# Editing a minibinder against a Sphingomonadales lysozyme

The target was a lysozyme from Sphingomonadales, possibly a single domain of it.

Target sequence: MFTDFKSDAPIFDAIRIVGGKFDSRDVLAIHGAIAQARALKDDKPIFDVARRLDDDADGLSQVEVDTLNAGLAAARAGAVNIAPIATGRQIGAAGLALIKEFEGLELKAYLCPAKVWTIGYGSTGPHVTPGQVITEAQADTLLQRDLDRFEDAVAKAAPGATQNQFDAMVCLAFNIGIGAFLKSSVLRLHKAGEHRAAAEAFGMWIKGGGRVLPGLQRRRAKEADLYRKLA

Starting binder: MKLSREELIELFADAIENGEGIEEAMEIMKSFNKEEKEFLRASFDSIKEYGNLSEEAMETLEEFISYLDELIKEQQ

Predicted starting complex, target first:
Amino acid sequence: MFTDFKSDAPIFDAIRIVGGKFDSRDVLAIHGAIAQARALKDDKPIFDVARRLDDDADGLSQVEVDTLNAGLAAARAGAVNIAPIATGRQIGAAGLALIKEFEGLELKAYLCPAKVWTIGYGSTGPHVTPGQVITEAQADTLLQRDLDRFEDAVAKAAPGATQNQFDAMVCLAFNIGIGAFLKSSVLRLHKAGEHRAAAEAFGMWIKGGGRVLPGLQRRRAKEADLYRKLA
Amino acid sequence: MKLSREELIELFADAIENGEGIEEAMEIMKSFNKEEKEFLRASFDSIKEYGNLSEEAMETLEEFISYLDELIKEQQ
């Protein structure tokens, strides 16, 4: 039985976690898919658009399906965020420090250059309101919530990773999305035991809007260095 | 001739992201019925909230919002 959505925000969150950042084309496609799901009383259009945005010919991984289903459930409940999950493996201090370095900290809500309300360590979405002020402890809590699904995806995809390898891969997935990470040469080479090549493959993820971004080059280099660290 | 949903997505996205076909996009907005205009208007809010737009793309989106708001007002 189909239950209508009381909010769209958790669906957009779920798709962003799976597929990464949106442009206008992506948003229009997602908004249309939600309308189609309502009209057909079937979630399939939402899964179809997520698959297309993930650029995955073989379909969605179980982690991605679980993420989408959590977003749909939250939307049906009228929640503003996808529900957090219990994580078995967590990012360590080195990985967390790296994310904090590149995301930066803002305790007062601000409009980023793309005019998206942002707070904490780059957290966005309907929970961020104009004039909002949070503490550093609240920013840390929000970051841990934002990381839950990325940690789960990396832990399931790379169960034998060292803490440093895990941390580096979580940092990458957090930036490029679970879908891109699961298809990456980083993960493929890691699973093949080719750890030097896996570290080098971080450097393939340096483009935004079709152009190489020096900031992404620096970020990937630091993530690769973390991946290379023993133990 | 009626454009497919996919063709409309490409047309509006190209106008917003690249500034190409803005006049055509506005003509299509004008041709929409009330329900279509309201749906598109909600879509523009979603782009504003979830999109990763350049400053130029945001300016185009705001022009589209203003124009579409006027069209919707005229239907009342």
């Amino acid at each position: 039985m189909f239950t209508d959505f009381k909010s769209d925000a958790p669906i957009f969150d779920a798709i962003r976690i799976v597929g990464g950042k949106f442009d206008s084309r992506d948003v229009l496609a997602i908004h249309g898919a939600i309308a189609q799901a309502r009209a057909l009383k079937d979630d399939k259009p939402i899964f179809d658009v997520a698959r297309r945005l993930d650029d995955d010919a073989d379909g969605l991984s179980q982690v991605e399906v679980d993420t989408l289903n959590a977003g749909l459930a939250a939307a049906r409940a009228g929640a503003v965020n996808i529900a957090p999950i219990a994580t078995g493996r967590q990012i360590g201090a080195a990985g967390l420090a790296l994310i904090k370095e590149f995301e930066g900290l803002e305790l007062k809500a601000y409009l980023c250059p793309a005019k998206v309300w942002t707070i904490g360590y780059g957290s966005t979405g309907p929970h961020v309101t104009p004039g909002q002020v949070i503490t550093e402890a609240q920013a840390d809590t929000l970051l841990q919530r934002d990381l839950d699904r990325f940690e789960d995806a990396v832990a399931k995809a790379a169960p034998g990773a060292t803490q440093n390898q895990f941390d580096a891969m979580v940092c990458l997935a957090f930036n490029i999305g679970i879908g891109a990470f699961l298809k990456s040469s980083v993960l493929r080479l890691h699973k093949a035991g080719e750890h030097r090549a896996a570290a080098e493959a971080f450097g393939m993820w340096i483009k935004g809007g079709g152009r190489v971004l020096p900031g992404l080059q620096r970020r990937r280099a630091k993530e690769a260095d973390l991946y290379r660290k023993l133990a | 001739m009626k454009l497919s949903r996919e063709e409309l997505i490409e047309l509006f996205a190209d106008a917003i992201e690249n500034g190409e076909g803005i006049e055509e996009a506005m003509e299509i907005m004008k041709s929409f019925n009330k329900e279509e205009k309201e749906f598109l208007r909600a879509s523009f809010d979603s782009i504003k909230e979830y999109g990763n737009l350049s400053e130029e793309a945001m300016e185009t989106l705001e022009e589209f919002i203003s124009y579409l708001d006027e069209l919707i007002k005229e239907q009342q």

Every structure and outcome here came from computation, and none was measured in an experiment.

## Candidate 1: G51F

The starting binder served as the first template, meaning the best design so far. Its loop residue G51 grazed the target's F22, V27 and V116. G51F was flagged as probably binding far more loosely than the template. The variant could not be placed reliably on the target, perhaps because a phenyl ring needed more room than the loop had.

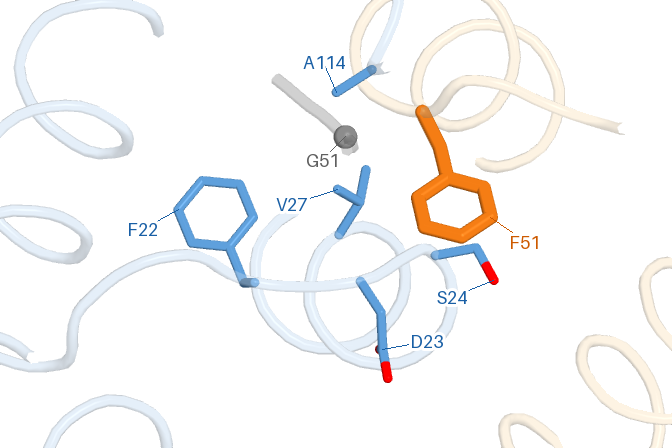
G51F near target F22, D23, S24 and V27, with the old side chain gray, the new one orange and target residues blue. Only one of the repeated predictions is pictured each time, with dashes for its possible hydrogen bonds; the description keeps to bonds found in a majority of the models.

## Candidate 2: F39N/S43N/L53F

In the binder's third helix, F39 lay against target H31 and A35, and S43 against H31, while loop residue L53 brushed target S24, P113 and A114. Were the binder to take on F39N/S43N/L53F, the predicted result would be a large loss of binding. No dependable binding position emerged. Trading the aromatic F39 for a small amide may have cost nonpolar contact, but the other edits could equally have contributed.

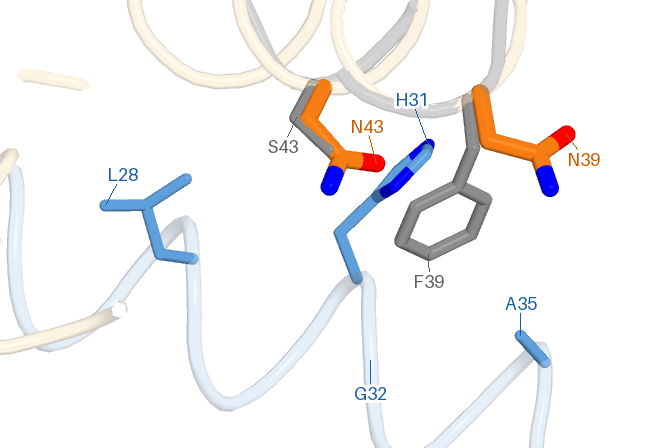
F39N and S43N, laid onto the template's pose, near target L28, H31, G32 and A35.

## Candidate 3: S46D/I47S/L53G

Binder I47 rested on target S24, V27 and L28. Its neighbor S46 only skimmed target F12, V27 and H31, and L53 had its light loop contacts. Against S46D/I47S/L53G, the template held a large advantage in predicted binding. The variant's placement was uncertain. Serine and aspartate would plausibly suit this mostly nonpolar patch poorly, and glycine could loosen the loop, but these effects were not separated.

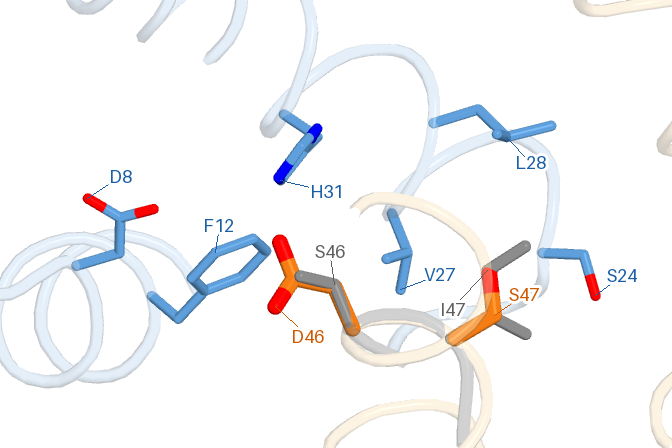
S46D and I47S, laid onto the template's pose, near target F12, S24, V27, L28 and H31.

## Candidate 4: I9L

I9, in the binder's first helix, nestled against target R25, L28 and A29. The modelled interaction of the I9L variant lost strength against the template, and its position on the target became doubtful. Leucine matches isoleucine in size and greasiness but branches one carbon farther out, so shape seemed to matter here.

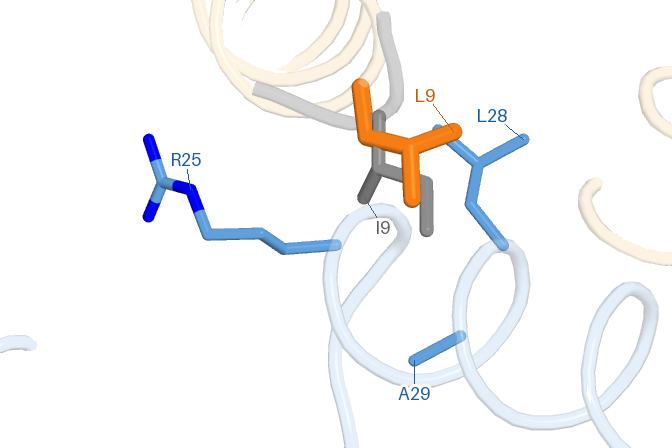
I9L beside target R25, L28 and A29.

## Candidate 5: Y50I

Binder Y50, in the third helix, lay on target A9, F12 and F22 and made a hydrogen bond involving backbone with target R16. Y50I was flagged as probably a looser binder than the template. No trustworthy complex was obtained. Isoleucine is hydrophobic too, but probably could not replace the reach and flat face of the tyrosine ring.

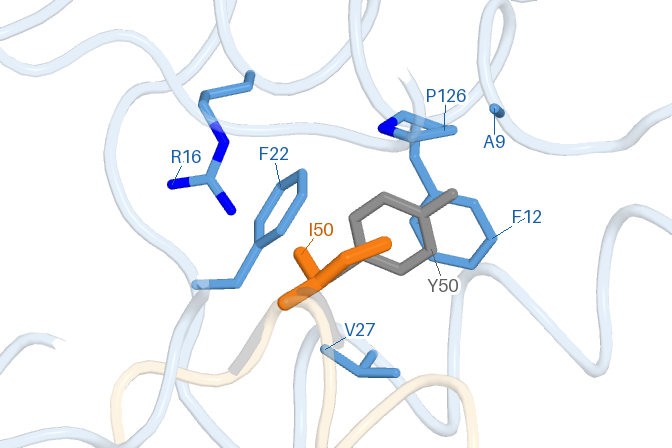
Y50I, laid onto the template's pose, near target A9, F12, R16 and F22.

## Candidate 6: A13M

The methyl group of binder A13, in the first helix, sat against target S24 and R25. With A13M, the expected result would be a severe loss of binding. The variant found no well-defined position. Alanine often marks a place where helices approach closely, and the long methionine may have held them apart.

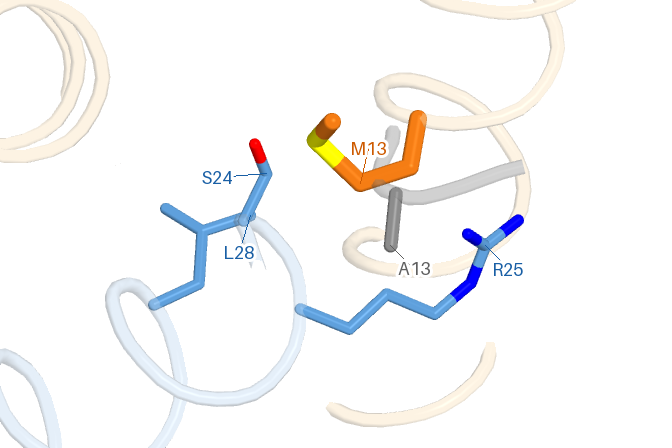
A13M beside target S24, R25 and L28.

## Candidate 7: N52D

Binder loop residue N52 was hydrogen bonded, backbone to backbone, with target F22. In predicted binding, N52D had a large advantage over the template.

D52 kept that bond and added another to the F22 backbone, a salt bridge with target R16 and packing against target K21. Binder Y50 lost its contact with F22. Aspartate has nearly the shape of asparagine, so the edit likely brought negative charge to a basic patch without disturbing the loop. This design became the template.

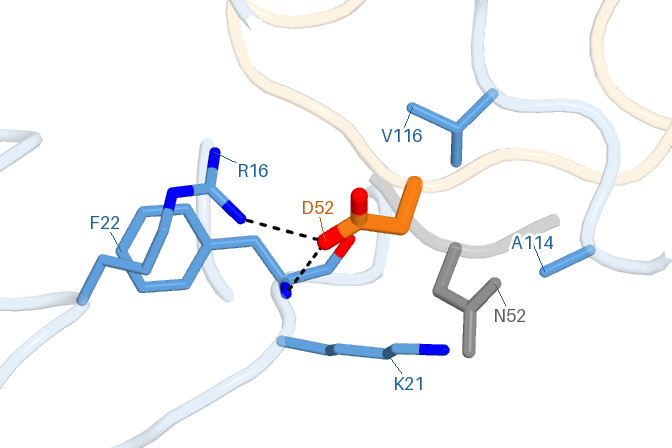
N52D with target R16, K21 and F22.

## Candidate 8: E17A/Y50F/D52E

Binder E17, in the first helix, touched target S24 and hydrogen bonded to it, including to its backbone. Y50 contacted target A9, F12 and R16, and D52 engaged R16, K21 and F22. The computed interaction of E17A/Y50F/D52E was much weaker than the template's, and the variant could not be reliably positioned. The edits removed a carboxylate, deleted a hydroxyl and lengthened an acidic side chain. Any of these might have upset the polar contacts.

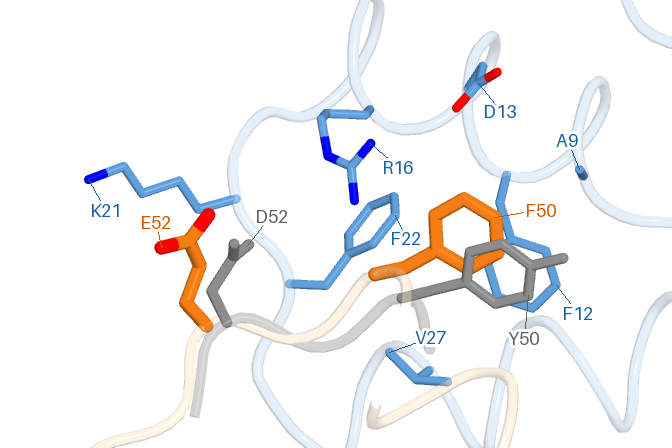
Y50F and D52E near target A9, F12, R16, K21 and F22.

## Candidate 9: N18D

Binder N18, in the first helix, had no persistent contact with the target. N18D was flagged as probably indistinguishable from the template in binding, and was not kept. D18 also stayed clear of the target. The substitution that helped at position 52 thus seemed to need a partner within reach.

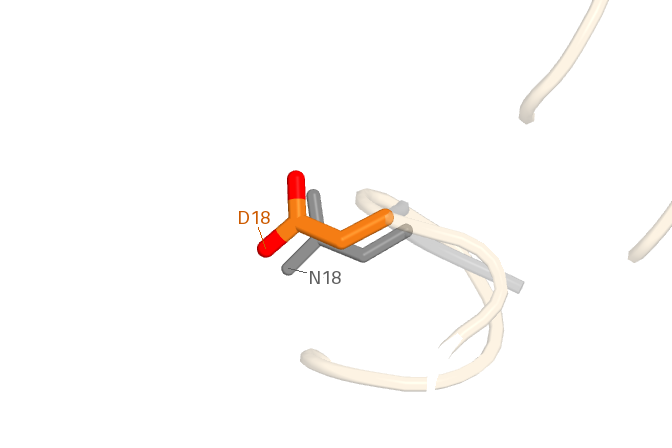
N18D, with no target residue close enough to be drawn.

## Candidate 10: R5Q/I47V/G51A

Binder R5, in the first helix, grazed target G32. I47 rested on target S24, V27 and L28, and G51 brushed F22 and V27. Were the binder to adopt R5Q/I47V/G51A, predicted binding would hardly change, so the template stayed.

Q5 remained marginal, V47 kept the isoleucine's partners, and A51 settled against target D23 and V27. Binder Y50 gained contact with V27, while binder A13 lost its packing on S24. These small changes were apparently tolerated, though gains and losses may have cancelled.

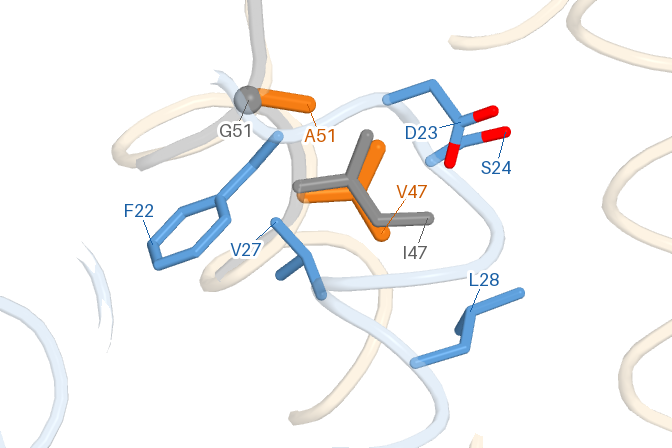
I47V and G51A near target F22, D23, S24, V27 and L28.

## Candidate 11: S43A/G51I/E55Q

Binder S43 touched target H31, G51 skimmed target F22 and V27, and E55, in the fourth helix, had no lasting partner. Set against S43A/G51I/E55Q, the template was far ahead in predicted binding.

A43 still touched H31, Q55 remained free, and I51 pressed on target F22, D23 and V27. However, binder D52 lost its salt bridge to R16, binder Y50 left A9, and binder I16 left S24. Bulk at position 51 may have displaced its neighbors, which would fit G51F and the tolerated alanine, although G51I was not tested alone.

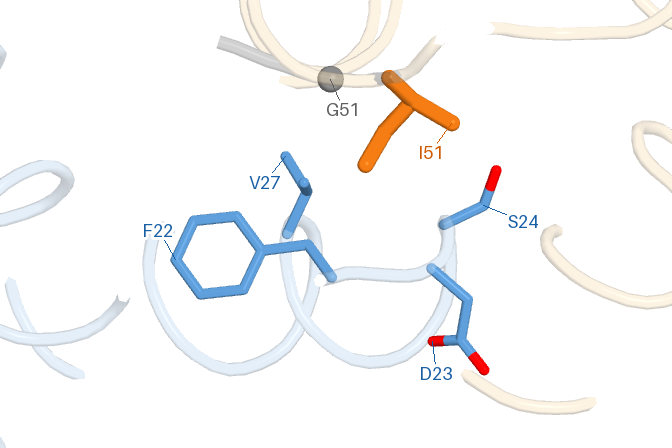
G51I beside target F22, D23, S24 and V27.

## Candidate 12: F39W

Binder F39 covered target H31 and A35. The F39W variant's modelled interaction lost a great deal of strength against the template. The binder shifted on the target, leaving W39 only glancing off H31. The larger indole probably did not fit where the phenyl ring had lain.

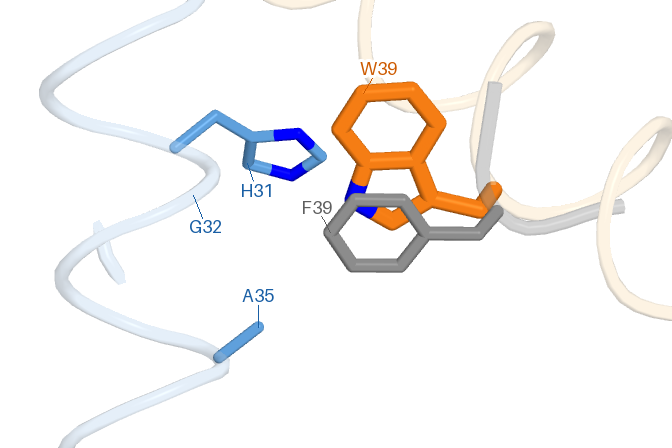
F39W near target H31, G32 and A35.

## Candidate 13: E17T

Binder E17 lay against target S24 and hydrogen bonded with both the residue and its backbone. E17T was flagged as probably binding much less tightly than the template. T17 made only slight contact with S24, and the hydrogen bonds were gone. Threonine is polar, but it was likely too short to stand in for glutamate. This also made E17A a plausible contributor in candidate 8.

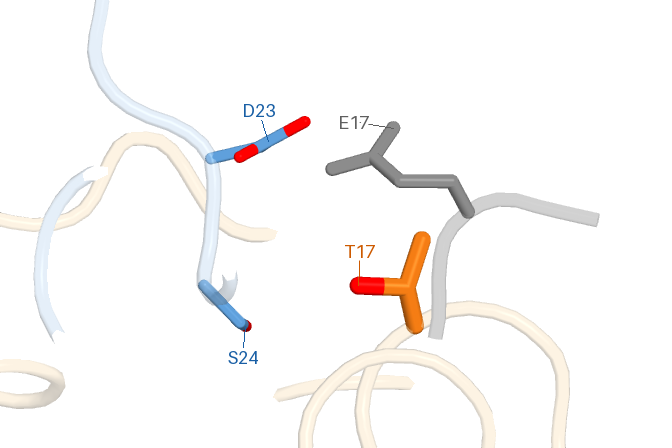
E17T near target D23 and S24.

## Candidate 14: E55P

Binder E55, at the start of the fourth helix, had no steady partner on the target. With E55P, the expected result would be essentially unchanged binding, and the edit was not retained. P55 made no steady contact either. Proline is often accepted in a helix's first turn, where its missing backbone NH costs little.

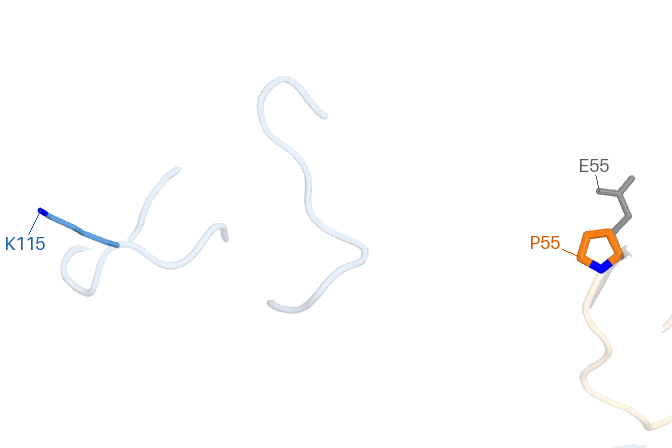
E55P near target K115.

## Candidate 15: L53N

Binder loop residue L53 just reached target S24. In predicted binding, L53N and the template were tied, so the template remained. N53 touched S24 just as lightly. The leucine's hydrophobic character apparently added little to the interface.

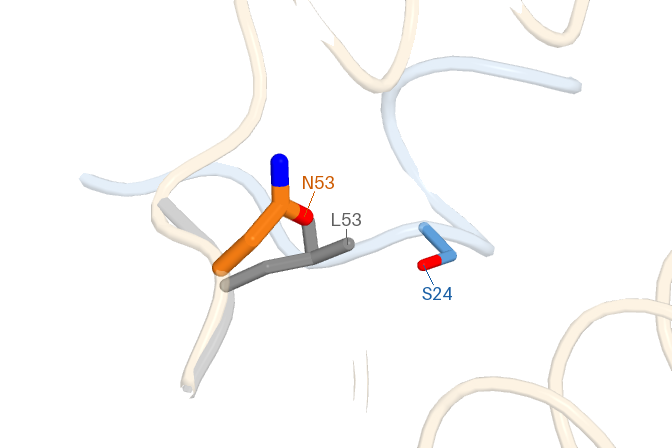
L53N near target S24.

## Candidate 16: I9S

In this template, binder I9 leaned on target R25 and L28. The predicted interaction of I9S lost strength against the template. S9 kept contact with L28 but no longer lay against R25. Together with I9L, this suggested that the site favored both the bulk and the particular branching of isoleucine.

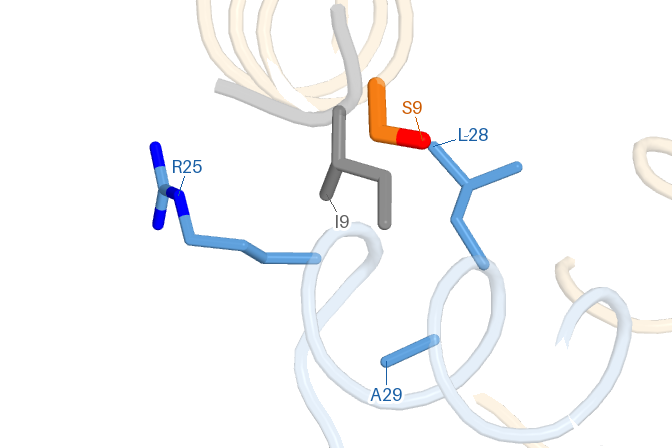
I9S beside target R25, L28 and A29.

## Candidate 17: E10A/F12L/L53F

Binder E10, in the first helix, lay along target R25 and formed a salt bridge with it. Binder F12 grazed target L28, and L53 grazed S24. E10A/F12L/L53F was flagged as probably a far looser binder than the template.

No reliable placement was found. Losing the charge pair was one possible cause, and altered packing around binder position 12 was another. L53F had also appeared in candidate 2, but never alone, so its share was unknown.

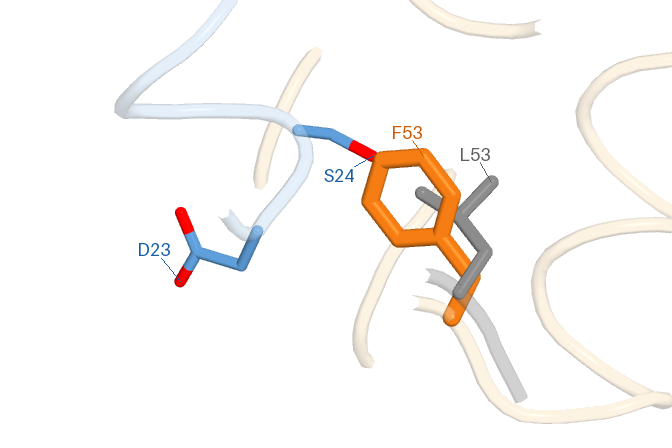
L53F, laid onto the template's pose, near target D23 and S24.

## Candidate 18: A13G/A42E/I47V

Binder A13 sat against target S24 and R25. In the third helix, A42 brushed target H31, and I47 rested on S24, V27 and L28. Were the binder to take on A13G/A42E/I47V, the predicted result would be a clear improvement in binding.

G13 only skimmed target S24, R25 and L28, E42 still just brushed H31, and V47 kept the same partners. Binder Y50 gained contact with V27, while binder E10 stopped packing on R25. Smaller residues at 13 and 47 might have let the helices settle more comfortably, but the contacts did not clearly explain the gain, and no single edit could be credited. All three were carried forward.

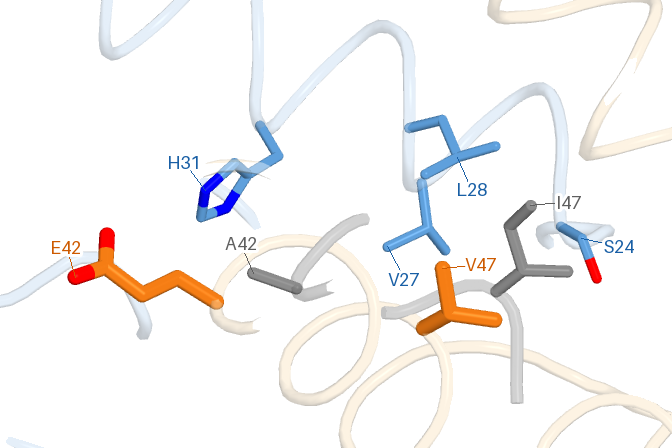
I47V and A42E near target S24, V27, L28 and H31.

## The final design

Candidate 18 was the best design overall. It carried A13G/A42E/I47V/N52D, had a confidently modelled interface, and was predicted to bind far better than the starting binder.

Final binder: MKLSREELIELFGDAIENGEGIEEAMEIMKSFNKEEKEFLRESFDSVKEYGDLSEEAMETLEEFISYLDELIKEQQ

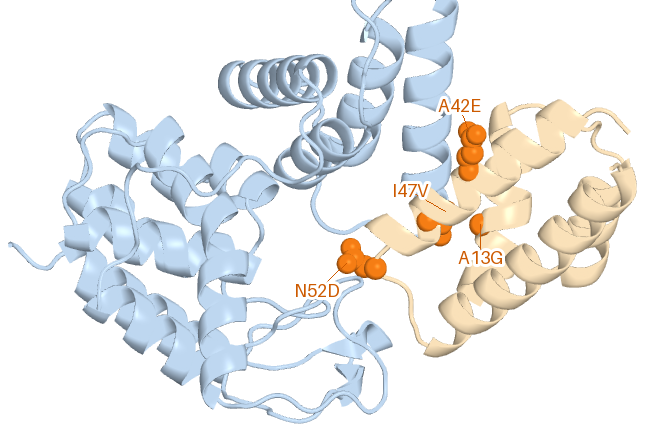
The final complex, with the target pale blue, the binder pale orange and the side chains that differ from the start as orange spheres.

## What this target wants from a binder

The predictions favored a close nonpolar fit along the target helix running from S24 to A35. Binder I9 covered R25, L28 and A29, and F39 covered H31 and A35, assisted at H31 by binder S43 and a hydrogen bond from S46. Valine or isoleucine at binder position 47 suited target S24, V27 and L28. Beside it, the aromatic Y50 spanned target A9, F12 and V27.

They also favored well-placed acidic side chains. Aspartate at binder position 52, the clearest single gain, paired with target R16 and bonded to the F22 backbone. Glutamate at 17 reached target S24, despite the like charge of target D23 nearby. Target R25 formed a salt bridge with binder E10 at the start and with binder D14 in the final model.

Binder positions 13 and 51 appeared to need glycine or alanine, while 18, 53 and 55 each tolerated a substitution. The predictions argued against bulk at 13 or 51, tryptophan at 39, leucine or serine at 9, isoleucine at 50, and a shorter side chain at 17.